The chemical problem at this site is how to grip a stretch of β-sheet where aromatic and aliphatic side chains lie among polar and charged ones. A binder has to cover the greasy patches without leaving polar groups, its own or the target's, cut off from both water and a partner. The target is the bacterial large ribosomal subunit protein bL21, and the binder is a nanobody (VHH).

Target sequence: MYAVVRLAGEQVFVKPDDIIEVPKLDVVEGSTIRCEDVLLFSDGKDVKVGRPLVDGVSVLAEVLEHGKARKVIVFKMKRRKNYRRKNGHRQGFTRLKIKEISA

Starting nanobody: QVQLVESGGGLVQAGGSLRLSCVVSGSISNVLMMGWYRQAPGKQRELVAAILYDGGIAYVDSVKGRFTISKDNAKKTVYLQMNSLKPEDTADYFCNLVPEEDPREWVWGQGTQVTVSS

Structure prediction before any mutation:
């Protein structure tokens, strides 16, 4: 079971129990959020593609913490990627734990 | 560093066929999703077809039965066979890849233009 969701302006591939990092969200640490912007969903048998969104599917995620992007990650993948977001004087992220994908 | 290079686009008459290729270069671990997106002028980029890590295959409804996605692991290449092309298939076609180690770090190719004339 997996989905592709839009979170914080980005598309992210998620599975239950994944820990992911997205651009910082204005949410409280320890809270739970529900993402309904689901672009693709699979239950392991069938794949549904959104038009643009998949109806009746949402992703529940727990907000673990907020932080800053690590230099090692920036150096390895795209050392200058963070400053392409130059609207921000900040390179923050929100760490989420994917609790479930409700279909 | 992973790079994607598309090829196979061009001008074709309605009802015709094209095969797009996407060659993956560089070092990459496991891949969660690989596929094709397209963007017509004035529109948002949309998924066309994808191969998922579990062997699942996705197609947008408008291309089902006409397009076939496949891959050749030995050549590190993903193909999009496009049959029965229609003028509404006209777009820039982009290969993409989602790495397992960082699923938000989507990799995109430069795109290849497909133009279908009536």
């Amino acid at each position: 079971m997996y989905a592709v969701v839009r979170l914080a302006g980005e598309q992210v591939f998620v599975k239950p129990d994944d820990i992911i990092e997205v651009p910082k969200l204005d949410v409280v640490e320890g809270s739970t959020i529900r993402c309904e912007d689901v672009l693709l969903f699979s239950d392991g048998k069938d794949v549904k593609v959104g038009r643009p969104l998949v109806d009746g599917v949402s992703v529940l995620a727990e907000v673990l913490e907020h932080g800053k992007a690590r230099k090692v990650i920036v150096f390895k993948m795209k050392r200058r990627k963070n400053y392409r977001r130059k609207n921000g004087h900040r390179q923050g992220f929100t760490r989420l734990k994917i609790k479930e994908i409700s279909a | 560093q992973v790079q994607l290079v598309e090829s196979g686009g061009g001008l074709v008459q309605a009802g015709g066929s094209l095969r797009l290729s996407c060659v993956v270069s560089g070092s990459i671990s496991n891949v969660l999703m690989m596929g094709w997106y397209r963007q017509a002028p004035g529109k948002q980029r949309e998924l066309v077809a994808a191969i998922l890590y579990d062997g699942g295959i996705a197609y947008v409804d408008s291309v089902k039965g006409r397009f076939t996605i496949s891959k050749d692991n030995a050549k590190k290449t993903v193909y999009l066979q496009m049959n029965s092309l229609k003028p509404e298939d006209t777009a820039d076609y982009f290969c993409n890849l989602v790495p397992e180690e960082d699923p938000r770090e989507w990799v995109w190719g430069q795109g290849t233009q497909v133009t279908v004339s009536s």

Residues are numbered sequentially along each chain, with no antibody numbering scheme. Every structure and binding effect described here is predicted by computation, not measured.

In the starting model, the nanobody's CDR1 residues L32 and M33 rest on target F13, with M33 also reaching target V4. CDR2 gathers around target Y2, while CDR3 meets target V4, Q11, V12 and E21. From the framework, L47 touches target V49 and D61 forms a salt bridge with target R51. Each trial mutates the incumbent, meaning the best design so far, and is judged against it.

Trial 1, A58G in CDR2, is predicted to boost binding. The alanine lies against target V47, whereas the glycine only grazes target V47 and V49. The gains appear nearby: binder L47 picks up target L40, and binder L52 picks up target L40 and V47. Removing a methyl group plausibly lets the larger hydrophobic side chains settle onto the sheet. A58G joins the incumbent.

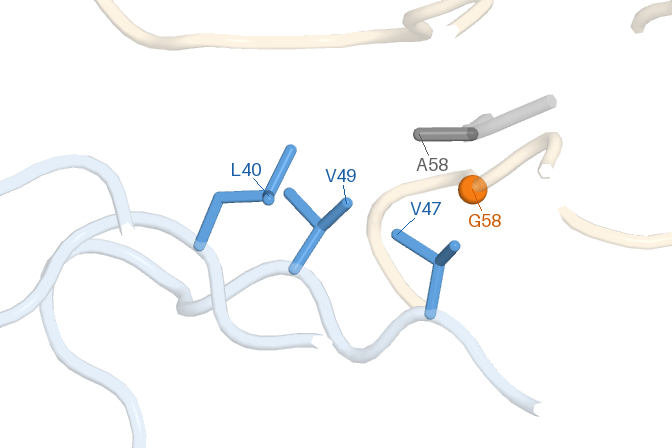
A58G near target L40, V47 and V49, with the old side chain in gray, the new one in orange and target residues in blue. Throughout, dashed lines are the polar contacts of just the one model drawn; the text follows the consensus of the predictions, so the two can differ.

Trial 2 makes I57T, also in CDR2, and the design is far less likely to bind, by the model. The isoleucine hardly meets target V47, and with threonine no reliable complex is predicted. So faint a contact does not explain the loss, though the isoleucine may support the loop's shape.

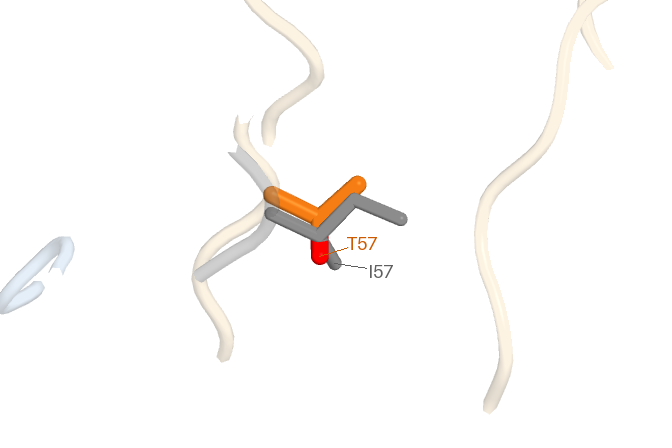
I57T, with no target residue close enough to be drawn.

In trial 3, Y59E is computed to be strongly unfavorable. This CDR2 tyrosine only brushes target V49, yet the glutamate variant has no dependable docking. Replacing an aromatic ring with a charge may disturb the nanobody's own packing or the approach to a nonpolar patch, but the contacts cannot settle that.

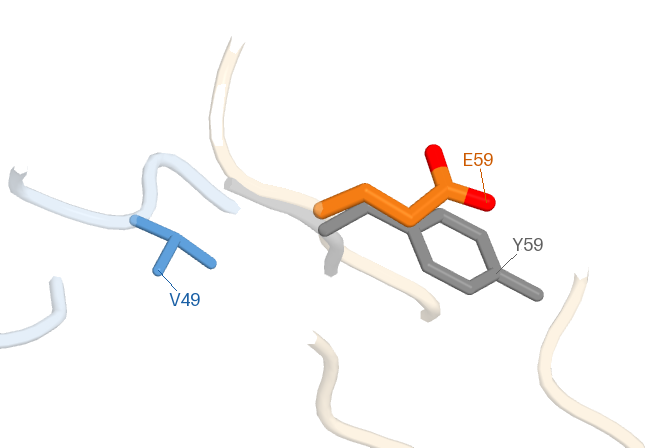
Y59E alongside target V49.

Trial 4 combines M33R in CDR1 with R104N in CDR3 and ranks far worse. The methionine covers target V4 and F13, while the arginine lies along target E21 and hydrogen bonds to its backbone. The model cannot place the double mutant with confidence. A charge on the hydrophobic patch could be costly, as could a shorter reach at 104, and the two effects cannot be separated.

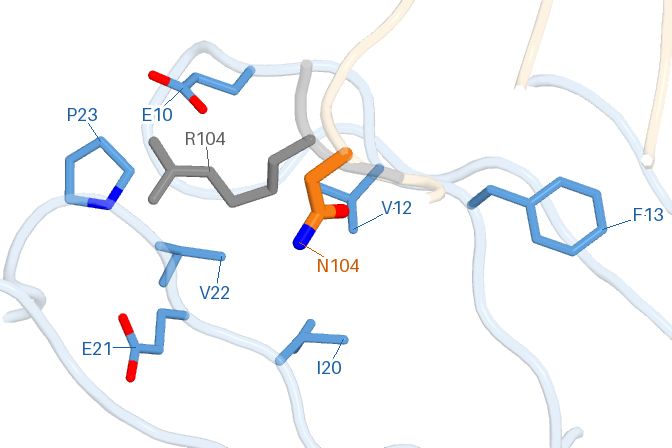
R104N among target residues including V12, F13, I20 and E21.

V98D, in trial 5, is predicted to be severely damaging. The valine sits in CDR3 at the fringe of target F13, and the aspartate variant finds no convincing pose. Little direct contact is at stake, so the penalty may come from taking a carboxylate out of water in a nonpolar setting.

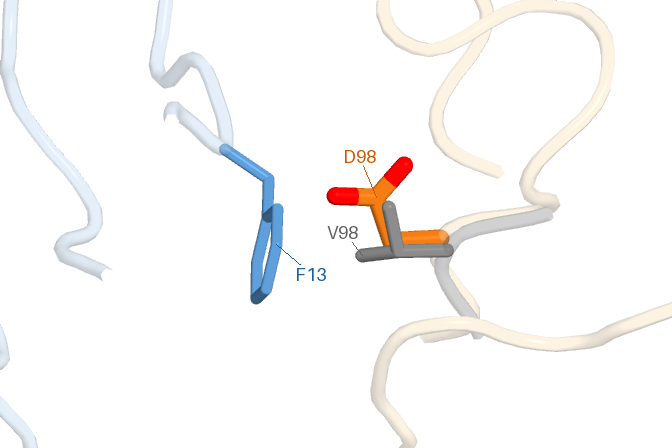
V98D next to target F13.

With L52N in trial 6, predicted binding diminishes sharply. This CDR2 leucine spans target Y2, L40 and V47, and without it the position of the nanobody becomes uncertain. Asparagine has a similar branched outline but ends in a polar amide, which presumably suits these hydrophobic neighbors poorly.

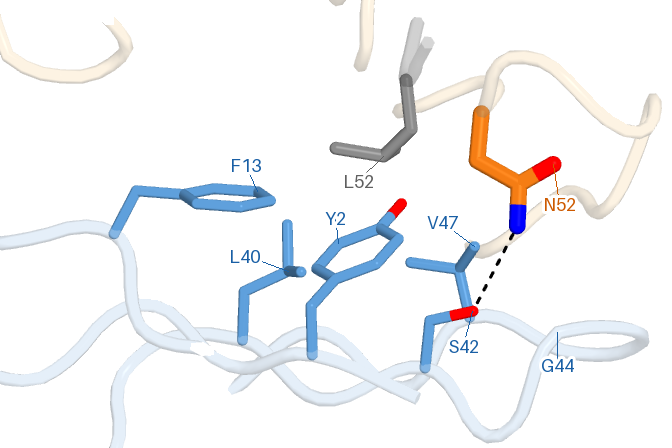
L52N with target residues including Y2, F13, L40 and V47.

Trial 7 reverses a CDR3 charge with R104E, which ranks worse. The glutamate keeps a hydrogen bond to the backbone of target E21 but loses the arginine's packing against that residue. It also brings a negative charge toward an acidic side chain, a likely reason that the hydrogen bond is not enough.

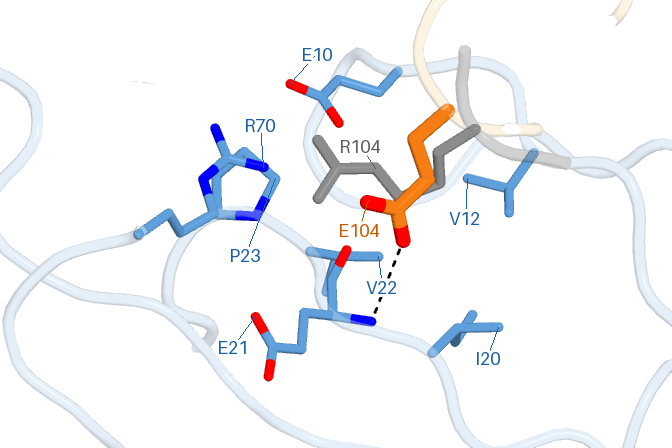
R104E with target residues including V12, I20, E21 and R70.

Trial 8 pairs G58T with R104Y, and the result is computed to be highly unfavorable. In the incumbent, the glycine skims target V47 and V49 and the arginine holds the backbone of target E21. The variant yields no trustworthy complex. Threonine refills the space opened in trial 1 and tyrosine puts a rigid ring in place of a flexible chain, so either or both could be responsible.

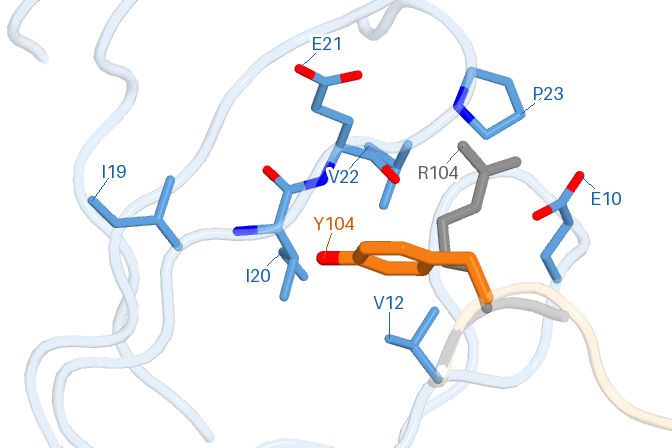
R104Y overlaid on the incumbent's pose, near target V12, I19, I20 and E21.

The mutation in trial 9 is L52W, and it makes the nanobody much less likely to bind, by the model. The leucine's contacts with target Y2, L40 and V47 give way to a complex too uncertain to interpret. Tryptophan is hydrophobic, but its broad indole is probably too large for this space. Taken with L52N, this suggests that both size and polarity matter here.

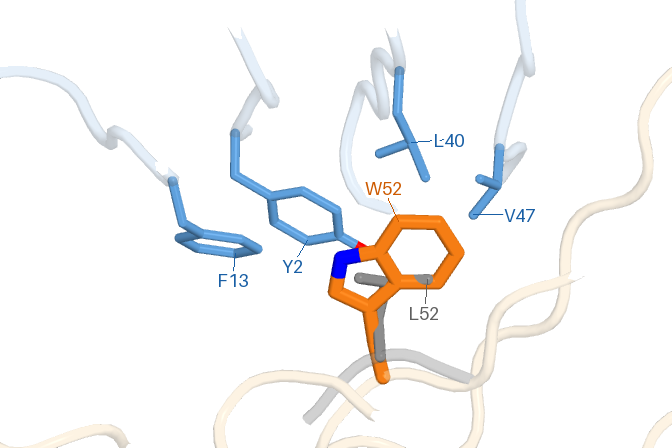
L52W overlaid on the incumbent's pose, with target Y2, F13, L40 and V47.

Trial 10 tests D54S in CDR2, which is predicted to diminish binding greatly. The aspartate both touches target Y2 and hydrogen bonds to it, while the serine variant has no well-defined pose. Serine can form hydrogen bonds too, but its shorter, neutral side chain may be unable to replace the carboxylate.

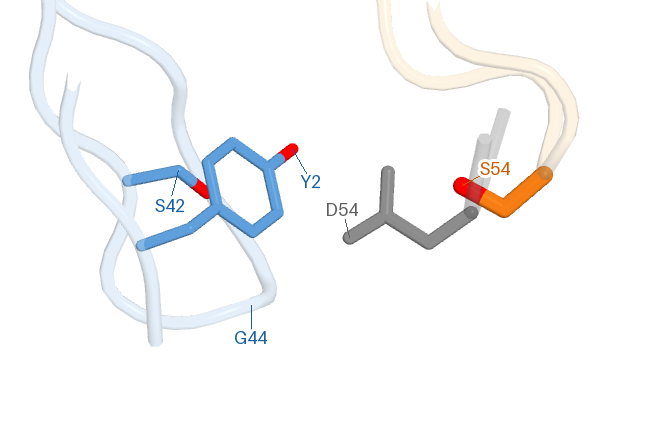
D54S overlaid on the incumbent's pose, near target Y2, S42 and G44.

In trial 11, Y53L ranks much worse. This CDR2 tyrosine lies against two target aromatics, Y2 and F13, and with leucine the model no longer settles on a complex. Hydrophobic character alone seems insufficient, perhaps because a flat ring is needed to cover both partners.

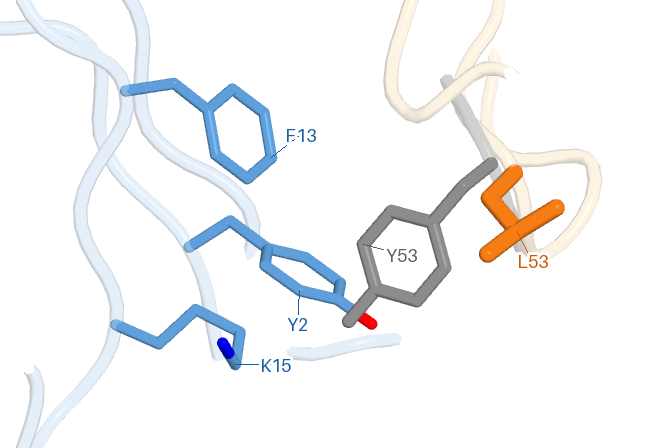
Y53L with target Y2, F13 and K15.

Trial 12 introduces P103L in CDR3, a change predicted to be very damaging. The proline scarcely touches target F13, whereas the leucine packs against it. The contacts therefore do not account for the outcome, and they show that an added hydrophobic contact need not improve a design.

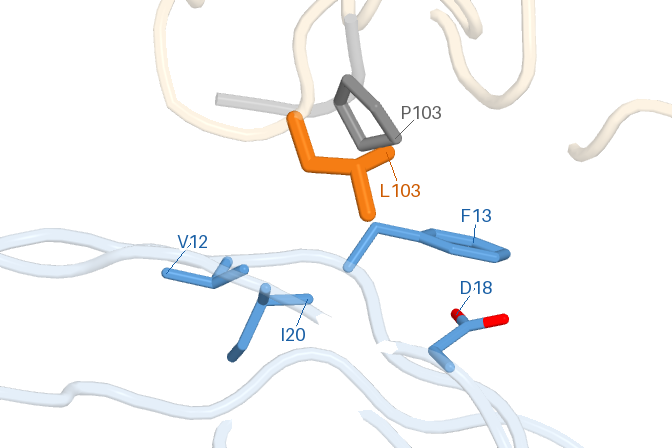
P103L near target V12, F13, D18 and I20.

D54M and W106Y come together in trial 13, leaving the design far less likely to bind, by the model. The aspartate is the hydrogen-bonding partner of target Y2, and the CDR3 tryptophan covers target V4 and Q11. No credible pose remains. Methionine gives up the polar interaction and tyrosine offers a smaller ring. Since D54S alone is heavily penalized, the loss of aspartate might suffice, and the effect of W106Y stays unknown.

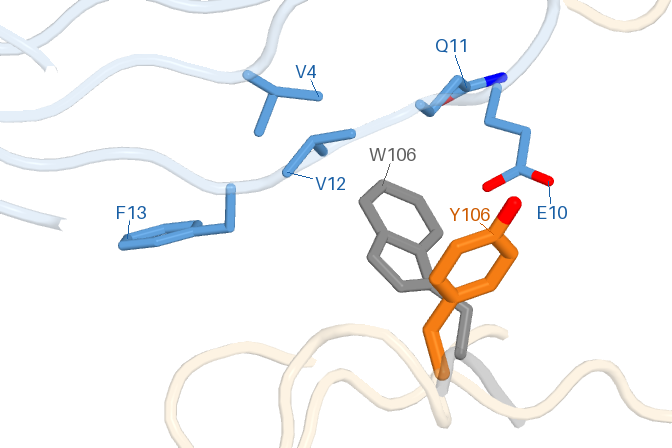
W106Y overlaid on the incumbent's pose, with target residues including V4, Q11, V12 and F13.

Trial 14, L32E in CDR1, is computed to be unfavorable. Like the leucine, the glutamate lies on target F13. It also forms a salt bridge with target K15, which binder Y53 now touches as well. An exposed ion pair often gains little over hydration, and here it apparently fails to repay the cost of putting a charge beside an aromatic ring.

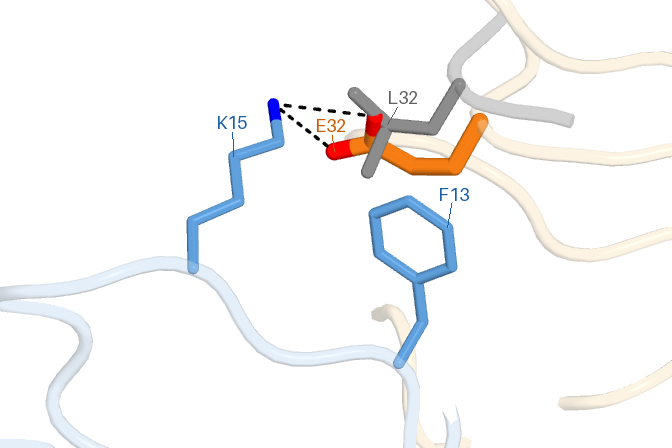
L32E with target F13 and K15.

In trial 15, L52I is predicted to be tolerated, with no clear gain or loss. The isoleucine keeps target Y2 and L40 and trades target V47 for F13. Unlike asparagine and tryptophan, it matches leucine in both volume and hydrophobicity, which likely explains the even result. The incumbent keeps its leucine.

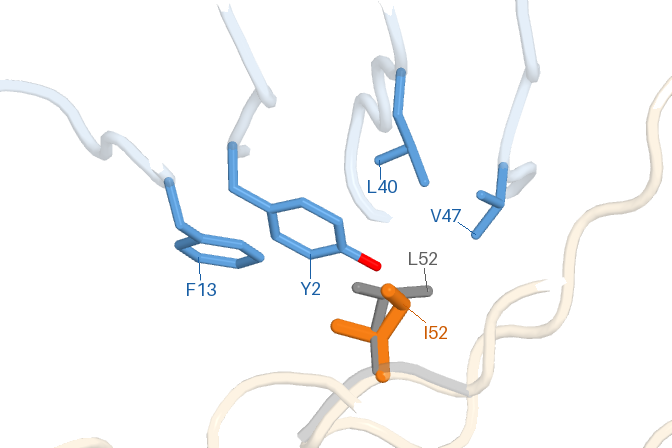
L52I among target Y2, F13, L40 and V47.

Trial 16 makes R104Q, which is predicted to be advantageous. The glutamine preserves the hydrogen bond to the backbone of target E21 and packs on target V12 and I20 instead of on E21 itself. It is nearly the same shape as the glutamate of trial 7, so a neutral amide seems to suit this partly nonpolar spot better than either charge. The incumbent now carries A58G and R104Q.

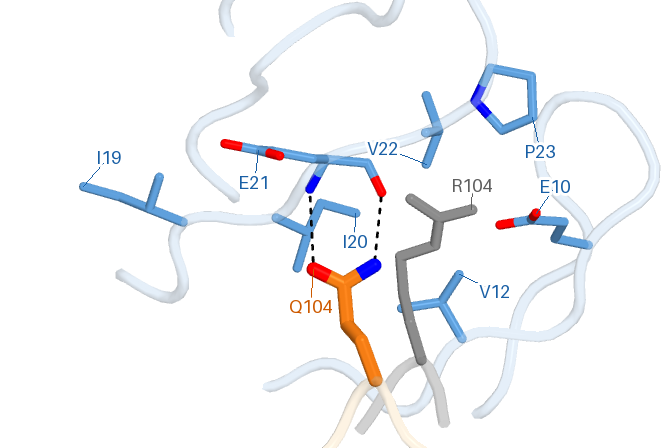
R104Q with target residues including V12, I19, I20 and E21.

Trial 17 joins G56L in CDR2 with E101G in CDR3, and the pair ranks better. Where the glycine barely reaches target V47, the leucine rests on it and on target loop residues G44 and K45. Position 101 has no lasting target contact before or after. Elsewhere, binder L52 gains target F13, and binder Q104 leaves target I20 and the E21 backbone to pack on F13 and hydrogen bond to its backbone. The leucine adds buried surface and the glycine may let CDR3 rearrange, but neither is tested alone. Both are carried forward.

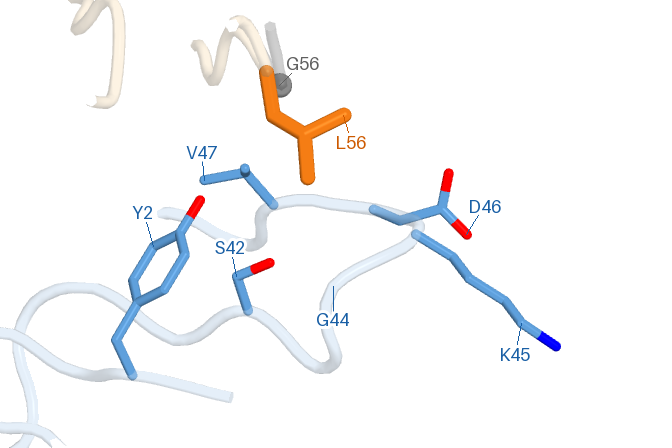
G56L with target residues including G44, K45, D46 and V47.

P103R, in trial 18, ranks about level with the incumbent. The proline by now has no steady target contact, and the arginine reaches target E21 without forming a salt bridge. Proline is thus replaceable in this background, although the contrast with P103L could reflect either the side chain or the intervening CDR3 mutations. The incumbent is unchanged.

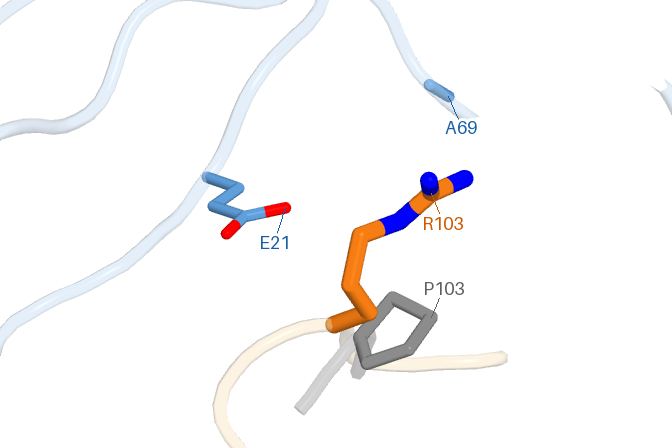
P103R near target E21 and A69.

The best design overall is the one from trial 17, carrying G56L, A58G, E101G and R104Q. It ranks far better than the starting nanobody, and its interface is predicted with confidence.

Final nanobody: QVQLVESGGGLVQAGGSLRLSCVVSGSISNVLMMGWYRQAPGKQRELVAAILYDGLIGYVDSVKGRFTISKDNAKKTVYLQMNSLKPEDTADYFCNLVPEGDPQEWVWGQGTQVTVSS

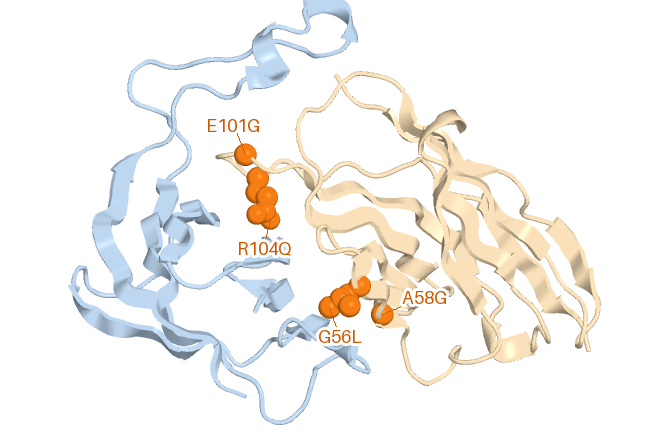
The whole final complex, with the target in pale blue, the binder in pale orange and the side chains that differ from the start as orange spheres.

For this target, the predictions favor a largely hydrophobic cover over Y2, V4, F13, L40, V47 and V49. Target F13 is the hub, contacted by binder L32, M33, L52, Y53 and Q104. Binder position 52 does best with a medium aliphatic side chain, leucine or isoleucine, 53 with its aromatic ring, and 32 with leucine over glutamate. Glycine at 58 appears to make room for binder L47 and L52, and leucine at 56, favored together with glycine at 101, extends the cover to the target's loop. Binder M33 and W106 sit on target V4, though neither is varied alone.

The favored polar contacts are aspartate at binder 54 for target Y2 and a neutral glutamine at binder 104 for the target's backbone. In the final model, framework Y37 also hydrogen bonds to target Q11, and framework V60 rests on target R51. Binder D102 lies near the like-charged target E21, a possible weakness that remains untested.

The predictions argue against new acidic side chains beside the hydrophobic patch or target E21, even when a salt bridge forms, and against a polar or oversized residue at binder 52 or leucine at 103. They also favor keeping binder I57, Y59 and V98, which hardly touch the target but are costly to change in the ways tried.